The target is a HEPN domain-containing protein from Cyanophyceae.

Target sequence: MKPKSQKLIAKAQESYQAAQVLNEQGFYDFAASRAYYGMFYIAEAFLWEQDLTFSSHGAVIAAFGRDIAKKWIVPLEFHRFLINAQNKRATADYSVDDDLKITDVEVEILLDHCQQFISFATENL

Starting antibody Fv, numbered sequentially along each chain: VH: QVQLVQSGAEVKKPGSSVKVSCKASGGTSKSYSASWVRQAPGQGLEYLGEVKAMFGHTNYNKKFKGRVTITADKSTSTAYMELSSLRSEDTAVYYCARTEPSKDPMEDGKQYWGQGTMVTVSS VL: DVVMTQSPLSLPVTLGQPASISCRSSQSLWDFLGNSDLNWFQQRPGQSPRRLIYKASTRDSGVPDRFSGSGSGTDFTLKISRVEAEDVGVYYCMQDIHAPATFGQGTKLEIK

In silico complex, binder last:
Amino acid sequence: MKPKSQKLIAKAQESYQAAQVLNEQGFYDFAASRAYYGMFYIAEAFLWEQDLTFSSHGAVIAAFGRDIAKKWIVPLEFHRFLINAQNKRATADYSVDDDLKITDVEVEILLDHCQQFISFATENL
Amino acid sequence: QVQLVQSGAEVKKPGSSVKVSCKASGGTSKSYSASWVRQAPGQGLEYLGEVKAMFGHTNYNKKFKGRVTITADKSTSTAYMELSSLRSEDTAVYYCARTEPSKDPMEDGKQYWGQGTMVTVSS
Amino acid sequence: DVVMTQSPLSLPVTLGQPASISCRSSQSLWDFLGNSDLNWFQQRPGQSPRRLIYKASTRDSGVPDRFSGSGSGTDFTLKISRVEAEDVGVYYCMQDIHAPATFGQGTKLEIK
């Protein structure tokens, strides 16, 4: 495992812990955002092990699909998890619409997916 | 341009093993993937597995139940496929294919094919 | 395993006429970005396979524009607008989103 990948996994753990605290305090929008970044840092770690880096979230997510999930390095559904998390982060960061607010149930799902990403990276990188 | 050259034809007895090589020439990325596909006489194409050259990460068709081993040697730009416990139904042309990743992640990479290697398993 | 079913399996065509090959998958080939991971390959007599189309409709580099792919999810079509003599060979669809990658049975294109 490369040093930058170790740092990315550590950032993912920290983001996951922050998301848990925010969820416990009822800050579901912020919790969703931190859970997304936890998964995003893991995606970057897998890509960095392939000497791949990208400058936008969209490019990282697309490359995670092309180079990692579709190569069956991780479970294919991890690509779906990352896309869903990014969509929830976008809603959480920019929407003030009450009908689009992130629920505690949605945050628990995001936390579960984030933990799966971190556990998988820890065991397989 | 990348060119893939495979090792020569082989005649094998049942129960033995075969190792086919696939050497790339031309400038190539270190993060390429190498896939192996076979074609029995008069039949269609069948996927065996692949390796990502950077780490040697592999994915195999479970039909072969551990009989296939795919590796890459980055220093020689050569991928290998070894098939063990050969049977007469393993008689086929074995192709290697190499995919170079695109810098644009919305595109697939360029794909190159070797010339094929005939492996004959005769009793 | 995902089963890929092609039709027809044999396709005699008059030079200059269109040709159409159908492929159906037993599972959806949607990726999570809105693409379908369906590939089309051509194998000319005595040659290695060559990728023509990826992501259902994107032509690979150097493939003539008379080849086009369409479809999504589970139903896909390869079209050749005007068949040329060099198009003789076997055409395969292939999915590579579900492990293991699997091919259709092949469609043999011949000139009448």
């Amino acid at each position: 495992m490369k040093p930058k990948s170790q740092k990315l996994i550590a950032k993912a753990q920290e983001s996951y812990q922050a998301a848990q605290v925010l969820n416990e305090q009822g800050f579901y929008d912020f919790a969703a955002s931190r859970a997304y970044y936890g998964m995003f840092y893991i995606a970057e770690a897998f890509l960095w092990e392939q000497d791949l880096t990208f400058s936008s979230h969209g490019a990282v997510i697309a490359a995670f699909g092309r180079d990692i999930a579709k190569k069956w390095i991780v479970p294919l559904e991890f690509h779906r998890f990352l896309i869903n998390a990014q969509n929830k982060r976008a809603t959480a960061d920019y929407s003030v619409d009450d009908d689009l607010k992130i629920t505690d149930v949605e945050v628990e799902i995001l936390l579960d997916h984030c933990q799966q990403f971190i556990s998988f990276a820890t065991e397989n990188l | 341009q990348v060119q893939l050259v495979q090792s020569g034809a082989e005649v094998k007895k049942p129960g033995s093993s075969v190792k086919v090589s696939c050497k790339a020439s031309g400038g190539t990325s270190k993060s390429y993937s190498a896939s192996w596909v076979r074609q029995a006489p008069g039949q269609g194409l069948e996927y065996l597995g692949e390796v990502k050259a950077m780490f040697g990460h592999t994915n195999y068709n479970k039909k072969f139940k551990g009989r296939v081993t795919i590796t890459a040697d980055k220093s020689t730009s050569t991928a290998y496929m070894e098939l063990s416990s050969l049977r007469s139904e393993d008689t086929a042309v074995y192709y290697c294919a190499r995919t170079e990743p695109s810098k644009d992640p919305m595109e697939d990479g360029k794909q190159y094919w070797g010339q094929g290697t005939m492996v004959t398993v005769s009793s | 395993d995902v089963v890929m079913t092609q039709s027809p399996l044999s396709l005699p065509v008059t030079l200059g006429q269109p040709a159409s090959i159908s492929c159906r998958s037993s599972q959806s080939l949607w990726d999570f970005l809105g693409n379908s991971d369906l590939n089309w390959f051509q194998q000319r007599p005595g040659q290695s396979p060559r990728r023509l189309i990826y992501k259902a409709s994107t032509r690979d580099s150097g493939v003539p524009d008379r080849f086009s792919g369409s479809g999504s999810g589970t139903d896909f079509t390869l079209k050749i607008s005007r068949v040329e003599a060099e198009d003789v060979g076997v055409y395969y669809c292939m999915q590579d989103i579900h492990a293991p990658a699997t091919f259709g049975q092949g469609t043999k294109l011949e000139i009448k």

Every structure and binding outcome described here comes from computational prediction rather than measurement.

## Step 1: VH Met106Tyr

Q: VH Met106, in CDR-H3, only grazes target Ala62. What does VH Met106Tyr do?

A: It is predicted to destabilize the complex severely, leaving no reliable binding arrangement. The ring may be hard to accommodate in this version of the loop, though such a faint original contact explains little. The starting design remains the parent sequence.

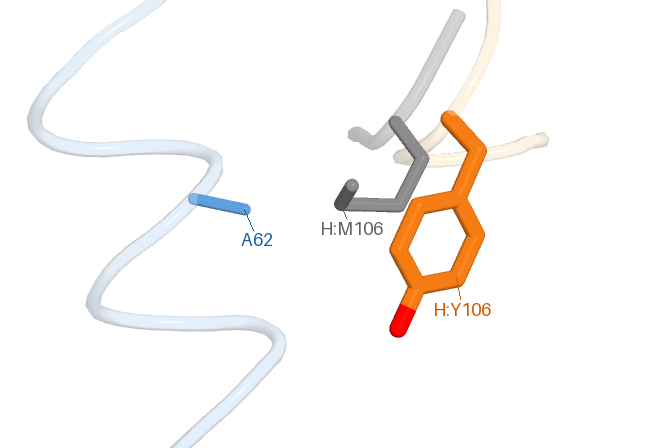
VH Met106Tyr overlaid on the parent pose near target Ala62, with the old side chain gray, the new one orange and target residues blue. Throughout, dashed lines are the polar contacts of just the one model drawn; the text counts only contacts that most of the models share.

## Step 2: VH Met54Val, Pro101Asp and Met106Tyr

Q: VH Met54 rests against target Gln50, VH Pro101 brushes target Arg66 and Asp67, and VH Met106 grazes target Ala62. What if VH Met54Val and Pro101Asp accompany Met106Tyr?

A: The trio is predicted to boost binding and becomes the parent sequence. VH Val54 keeps the Gln50 contact, while VH Tyr106 lies against target Ala62 and hydrogen-bonds to the backbone of target Gly58. These gains may outweigh placing VH Asp101 near the similarly negative target Asp67. Tyrosine's effect evidently depends on its companions, so no single replacement gets the credit.

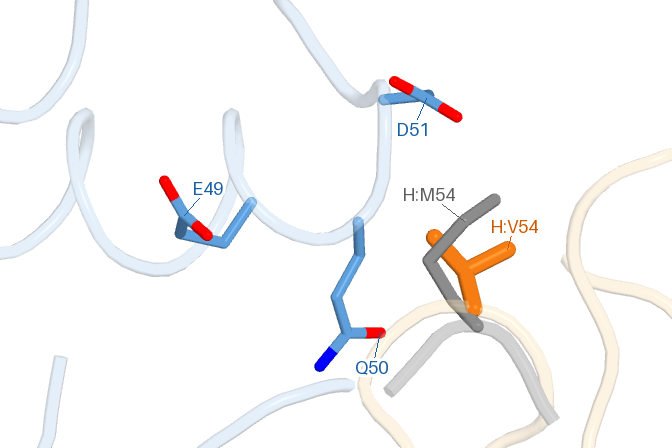
VH Met54Val beside target Glu49, Gln50 and Asp51.

## Step 3: VL Leu33Phe and Asp37Ile

Q: In CDR-L1, VL Leu33 nestles against target Ala62, His79 and Ile83, and VL Asp37 forms a salt bridge with target Lys70. How do VL Leu33Phe and Asp37Ile fare?

A: They are predicted to diminish binding sharply, and the parent sequence stays. No dependable pose emerges. Isoleucine cannot keep the salt bridge, and phenylalanine may crowd the leucine's site; either could be responsible.

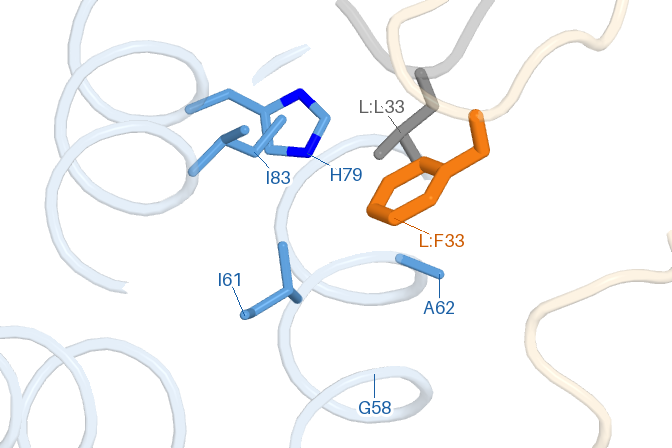
VL Leu33Phe among target residues including Ala62, His79 and Ile83.

## Step 4: VH Phe55Trp and VL Ala99Ser

Q: VH Phe55 contacts target Glu49, Gln50, Ile73 and Leu125, while VL Ala99 touches target Trp72. What follows from VH Phe55Trp with VL Ala99Ser?

A: Predicted binding is essentially unchanged, and neither replacement is kept. The tryptophan retains the old contacts and reaches target Phe46, the serine still touches Trp72, and VH Lys52 shifts from target Lys71 to Gln50. A wider footprint need not mean a better interface.

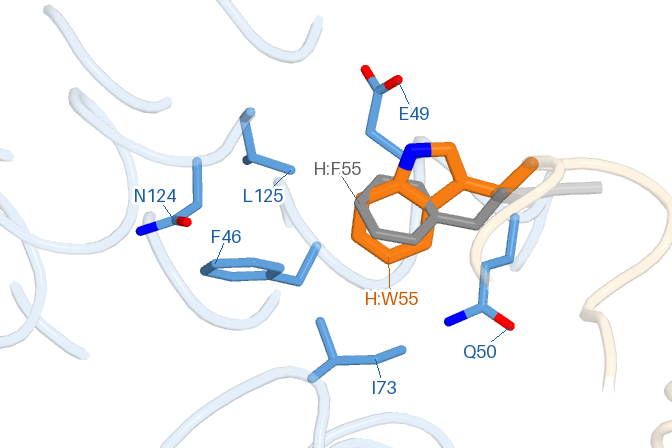
VH Phe55Trp with target Phe46, Glu49, Gln50, Ile73, Asn124 and Leu125.

## Step 5: VH Val54Asn and Pro105Trp

Q: VH Val54 leans on target Gln50, and VH Pro105 sits against target Phe54, Ala59, Ala62 and Ala63. What is the effect of VH Val54Asn plus Pro105Trp?

A: The pair is predicted to destabilize the complex greatly and is dropped. The new contacts cannot be trusted. Tryptophan plausibly overfills a nonpolar patch suited to compact proline, but the asparagine could also contribute.

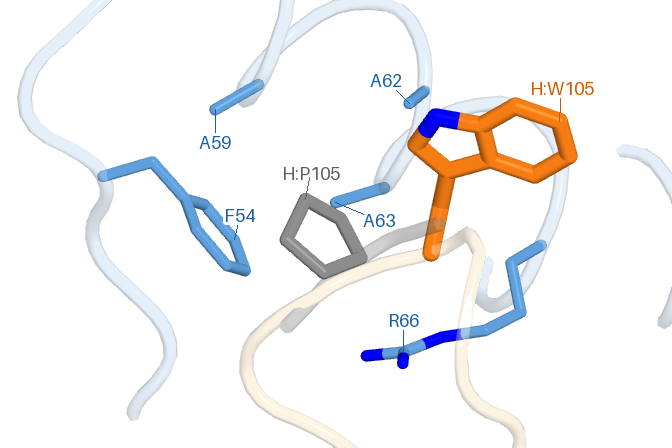
VH Pro105Trp superimposed on the parent pose, with target Phe54, Ala59, Ala62, Ala63 and Arg66.

## Step 6: VH Ser102Phe

Q: VH Ser102 hydrogen-bonds through its backbone to target Arg66. Does VH Ser102Phe make a difference?

A: This replacement is predicted to diminish binding drastically, so serine stays. The antibody no longer settles convincingly on the target. Even a backbone contact may depend on the side chain, since a bulky ring can alter the loop's shape.

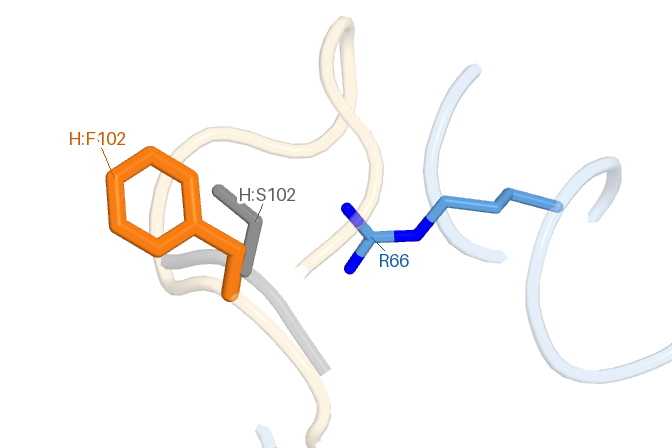
VH Ser102Phe next to target Arg66.

## Step 7: VH Pro105Glu

Q: VH Pro105 covers target Phe54, Ala59, Ala62 and Ala63. What happens with VH Pro105Glu alone?

A: Glutamate is predicted to destabilize the complex severely and is not adopted. No credible docking remains. It would bring charge to a nonpolar surface and, like tryptophan, remove proline's backbone constraint, suggesting that this site prefers something small, rigid and nonpolar.

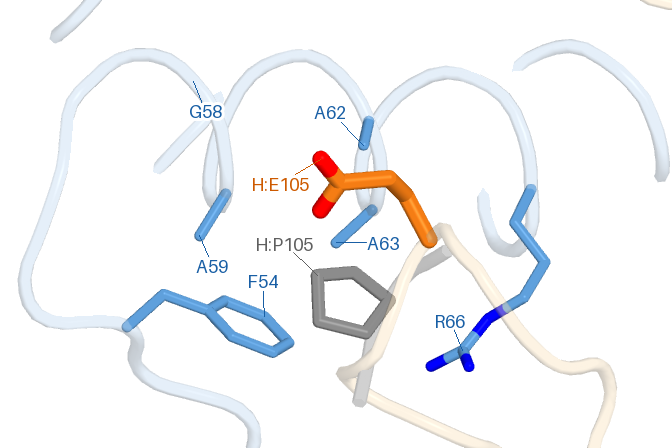
VH Pro105Glu placed on the parent pose, near target residues including Phe54, Ala59, Ala62 and Ala63.

## Step 8: VH Ser31Val, Glu50Asp and Ser102Gln

Q: VH Ser31 skims target Gln50 and Leu52, VH Glu50 forms a salt bridge with target Lys71, and the VH Ser102 backbone bonds to target Arg66. What do VH Ser31Val, Glu50Asp and Ser102Gln do together?

A: They are predicted to diminish binding greatly, and all are discarded. With the pose uncertain, the cause is too. Shorter aspartate might fail to reach the lysine, or either serine might lack room for a larger substitute.

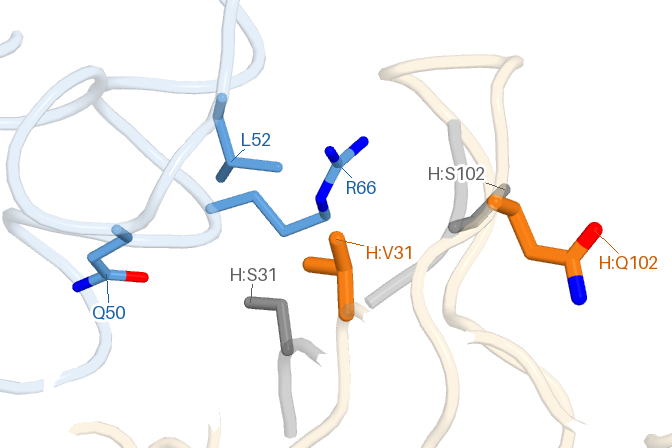
VH Ser31Val and Ser102Gln with target Gln50, Leu52 and Arg66.

## Step 9: VH Phe55His and VL Ile97Ser

Q: VH Phe55 lies across target Glu49, Gln50, Ile73 and Leu125. VL Ile97 touches target Leu76 and hydrogen-bonds through its backbone to target Trp72. How about VH Phe55His with VL Ile97Ser?

A: The combination is predicted to destabilize the complex profoundly, so the parent sequence stands. No well-defined interface is found. Both replacements put more polar groups against hydrophobic target residues, a likely cost, although their shares cannot be separated.

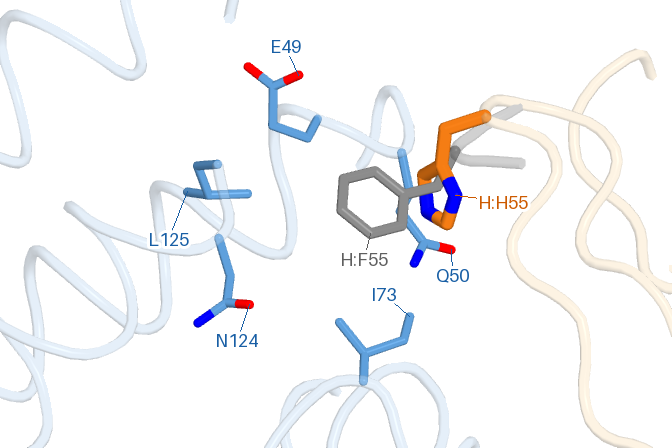
VH Phe55His facing target Glu49, Gln50, Ile73, Asn124 and Leu125.

## Step 10: VH Val54Thr and VL His98Phe

Q: VH Val54 contacts target Gln50, while VL His98 just reaches target Trp72 and Leu76. Where do VH Val54Thr and VL His98Phe lead?

A: They are predicted to diminish binding and are set aside. The threonine still meets Gln50 and the phenylalanine rests on Leu76, but VH Lys52 loses contact with target Lys71. These small shifts do not clearly explain the result.

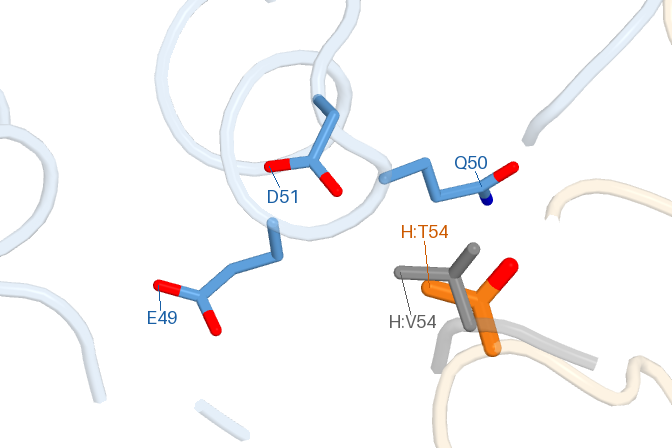
VH Val54Thr alongside target Glu49, Gln50 and Asp51.

## Step 11: VH Ser31Val

Q: VH Ser31, in CDR-H1, makes only glancing contact with target Gln50 and Leu52. What does VH Ser31Val do by itself?

A: Even alone, it is predicted to destabilize the complex severely, and serine is retained. The antibody's placement becomes unreliable, perhaps because branched, nonpolar valine fits poorly where a small hydroxyl-bearing residue sat. This replacement could suffice to explain step 8, without clearing its two companions there.

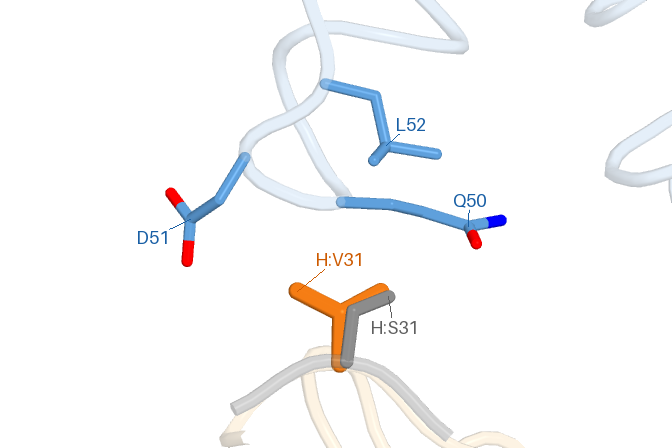
VH Ser31Val overlaid on the parent pose beside target Gln50, Asp51 and Leu52.

## Step 12: VH His57Lys

Q: VH His57, in CDR-H2, touches target Ile73 and hydrogen-bonds to the backbone of target Trp72. How does VH His57Lys compare?

A: Lysine is predicted to stabilize the complex and enters the parent sequence. It keeps the Ile73 contact but gives up the hydrogen bond. Meanwhile, VH Ser31 gains a hydrogen bond to target Gln50, VH Lys52 reaches target Ile73, and VH Val54 meets target Glu49. The flexible side chain may let neighboring loops settle more closely.

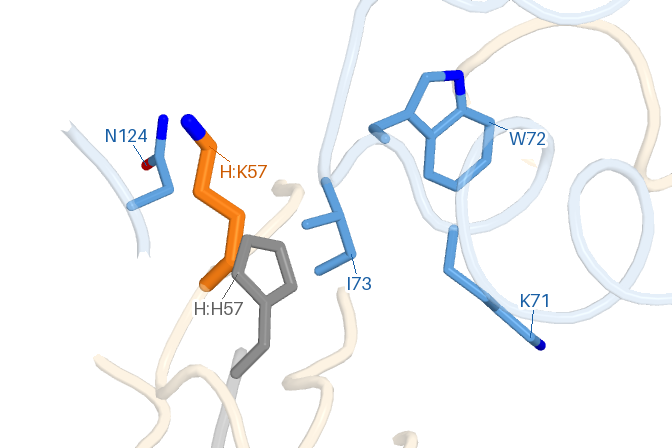
VH His57Lys with target Lys71, Trp72, Ile73 and Asn124.

## Step 13: VH Lys52Ala and Asp101Pro

Q: VH Lys52 hydrogen-bonds to target Gln50 and lies against target Lys71 and Ile73, while VH Asp101 touches target Asp67. What comes of VH Lys52Ala with Asp101Pro?

A: Together they are predicted to boost binding greatly, giving a new parent sequence. The alanine keeps the Ile73 contact, and the restored proline rests on target Leu52. VH Ser31 switches its hydrogen bond to the backbone of target Gln50, and VH Pro105 loses contact with target Ala62. Relief of repulsion is a plausible reason, since a lysine beside a lysine and an aspartate beside an aspartate both disappear. Neither replacement is tested alone.

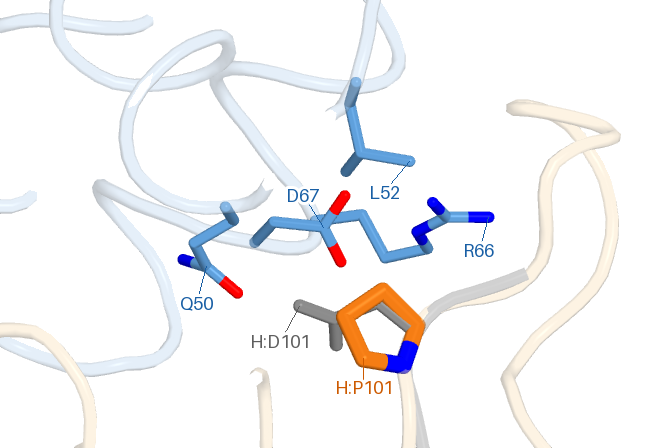
VH Asp101Pro amid target Gln50, Leu52, Arg66 and Asp67.

## Step 14: VH Val54Phe and VL Ile97Leu

Q: VH Val54 meets target Glu49 and Gln50, and VL Ile97 contacts target Lys70 and Leu76. What do VH Val54Phe and VL Ile97Leu bring?

A: This pair is predicted to destabilize the complex and is not carried forward. The phenylalanine keeps valine's partners, but the leucine loses Lys70. VH Ser31 also loses its bond to target Gln50, and VH Pro101 leaves target Leu52. VH Lys57 gains target Trp72, and VH Lys30 forms a salt bridge with target Asp51 while approaching the like-charged target Lys2. The losses appear to outweigh the gains.

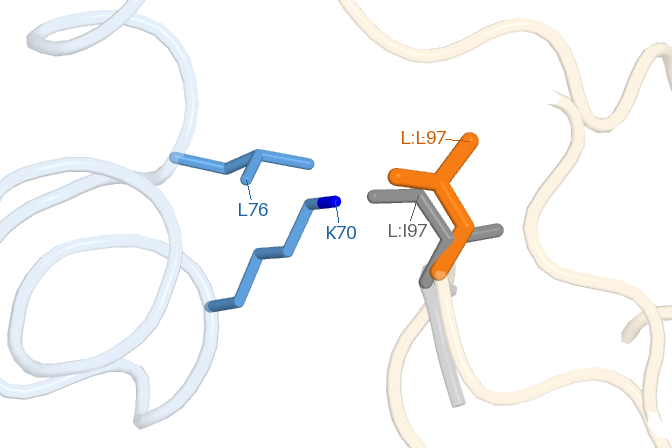
VL Ile97Leu near target Lys70 and Leu76.

## Step 15: VH Tyr106Lys and VL Phe32Gln

Q: VH Tyr106 rests on target Ala62, and VL Phe32 spans target Leu76, His79 and Arg80. What happens with VH Tyr106Lys and VL Phe32Gln?

A: Replacing both rings is predicted to diminish binding, so the parent sequence holds. The lysine finds no lasting partner, the glutamine keeps His79 and Arg80 but loses Leu76, and VH Pro105 slips off target Ala63. Reduced nonpolar contact is the likely cost.

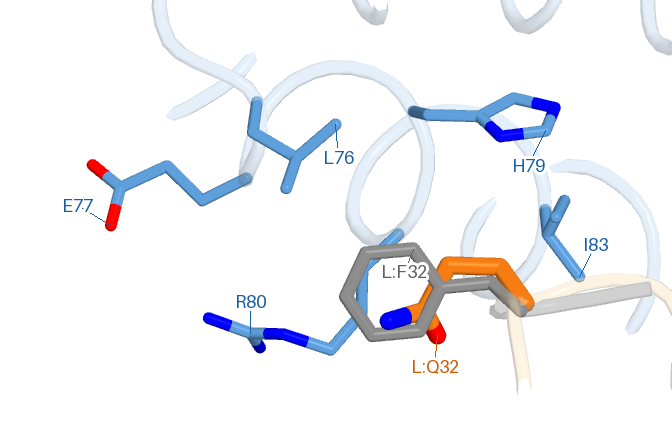
VL Phe32Gln with target Leu76, Glu77, His79, Arg80 and Ile83.

## What this target wants

The best design is the step 13 variant, predicted to bind far better than the start. It carries VH Lys52Ala, Met54Val, His57Lys and Met106Tyr, with VL unchanged.

Final sequence: VH: QVQLVQSGAEVKKPGSSVKVSCKASGGTSKSYSASWVRQAPGQGLEYLGEVAAVFGKTNYNKKFKGRVTITADKSTSTAYMELSSLRSEDTAVYYCARTEPSKDPYEDGKQYWGQGTMVTVSS VL: DVVMTQSPLSLPVTLGQPASISCRSSQSLWDFLGNSDLNWFQQRPGQSPRRLIYKASTRDSGVPDRFSGSGSGTDFTLKISRVEAEDVGVYYCMQDIHAPATFGQGTKLEIK

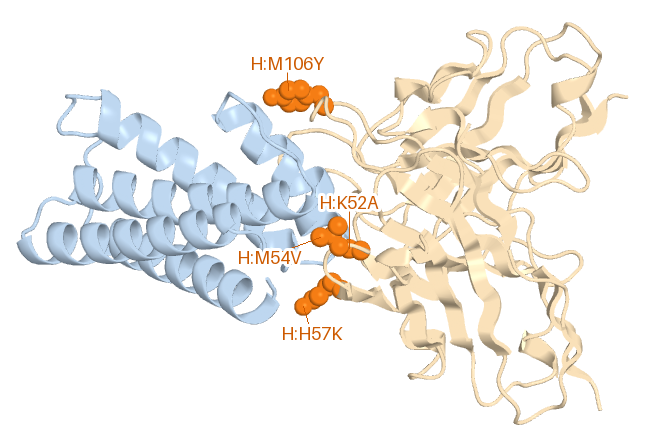
The final complex, with the target pale blue, the binder pale orange and side chains that differ from the start as orange spheres.

In CDR-H3, the predictions favor a loop that presents the backbones of VH Ser102, Asp104 and Glu107 to target Arg66. They favor small serine at VH 102, compact VH Pro105 on the nonpolar patch around target Phe54, and, in this sequence context, VH Pro101 on target Leu52 and VH Tyr106 on target Ala62.

Elsewhere in VH, they favor an aromatic, hydrophobic residue at 55, with phenylalanine sufficient to cover target Phe46, Ile68, Ile73 and Leu125. Small VH Ala52 and Val54 sit nearby, VH Lys57 touches target Ile73 and hydrogen-bonds to target Asn124, and VH Ser31 bonds to the backbone of target Gln50.

In VL, the favored design pairs acidic Asp31 and Asp37 with target Lys70. Hydrophobic VL Phe32, Leu33 and Ile97 cover the surface around target Leu76, His79 and Ile83.

The predictions argue most directly against valine at VH 31, phenylalanine at VH 102 and glutamate at VH 105. More tentatively, because the evidence comes from combined replacements, they disfavor like charges facing each other and polar substitutes at the hydrophobic contacts.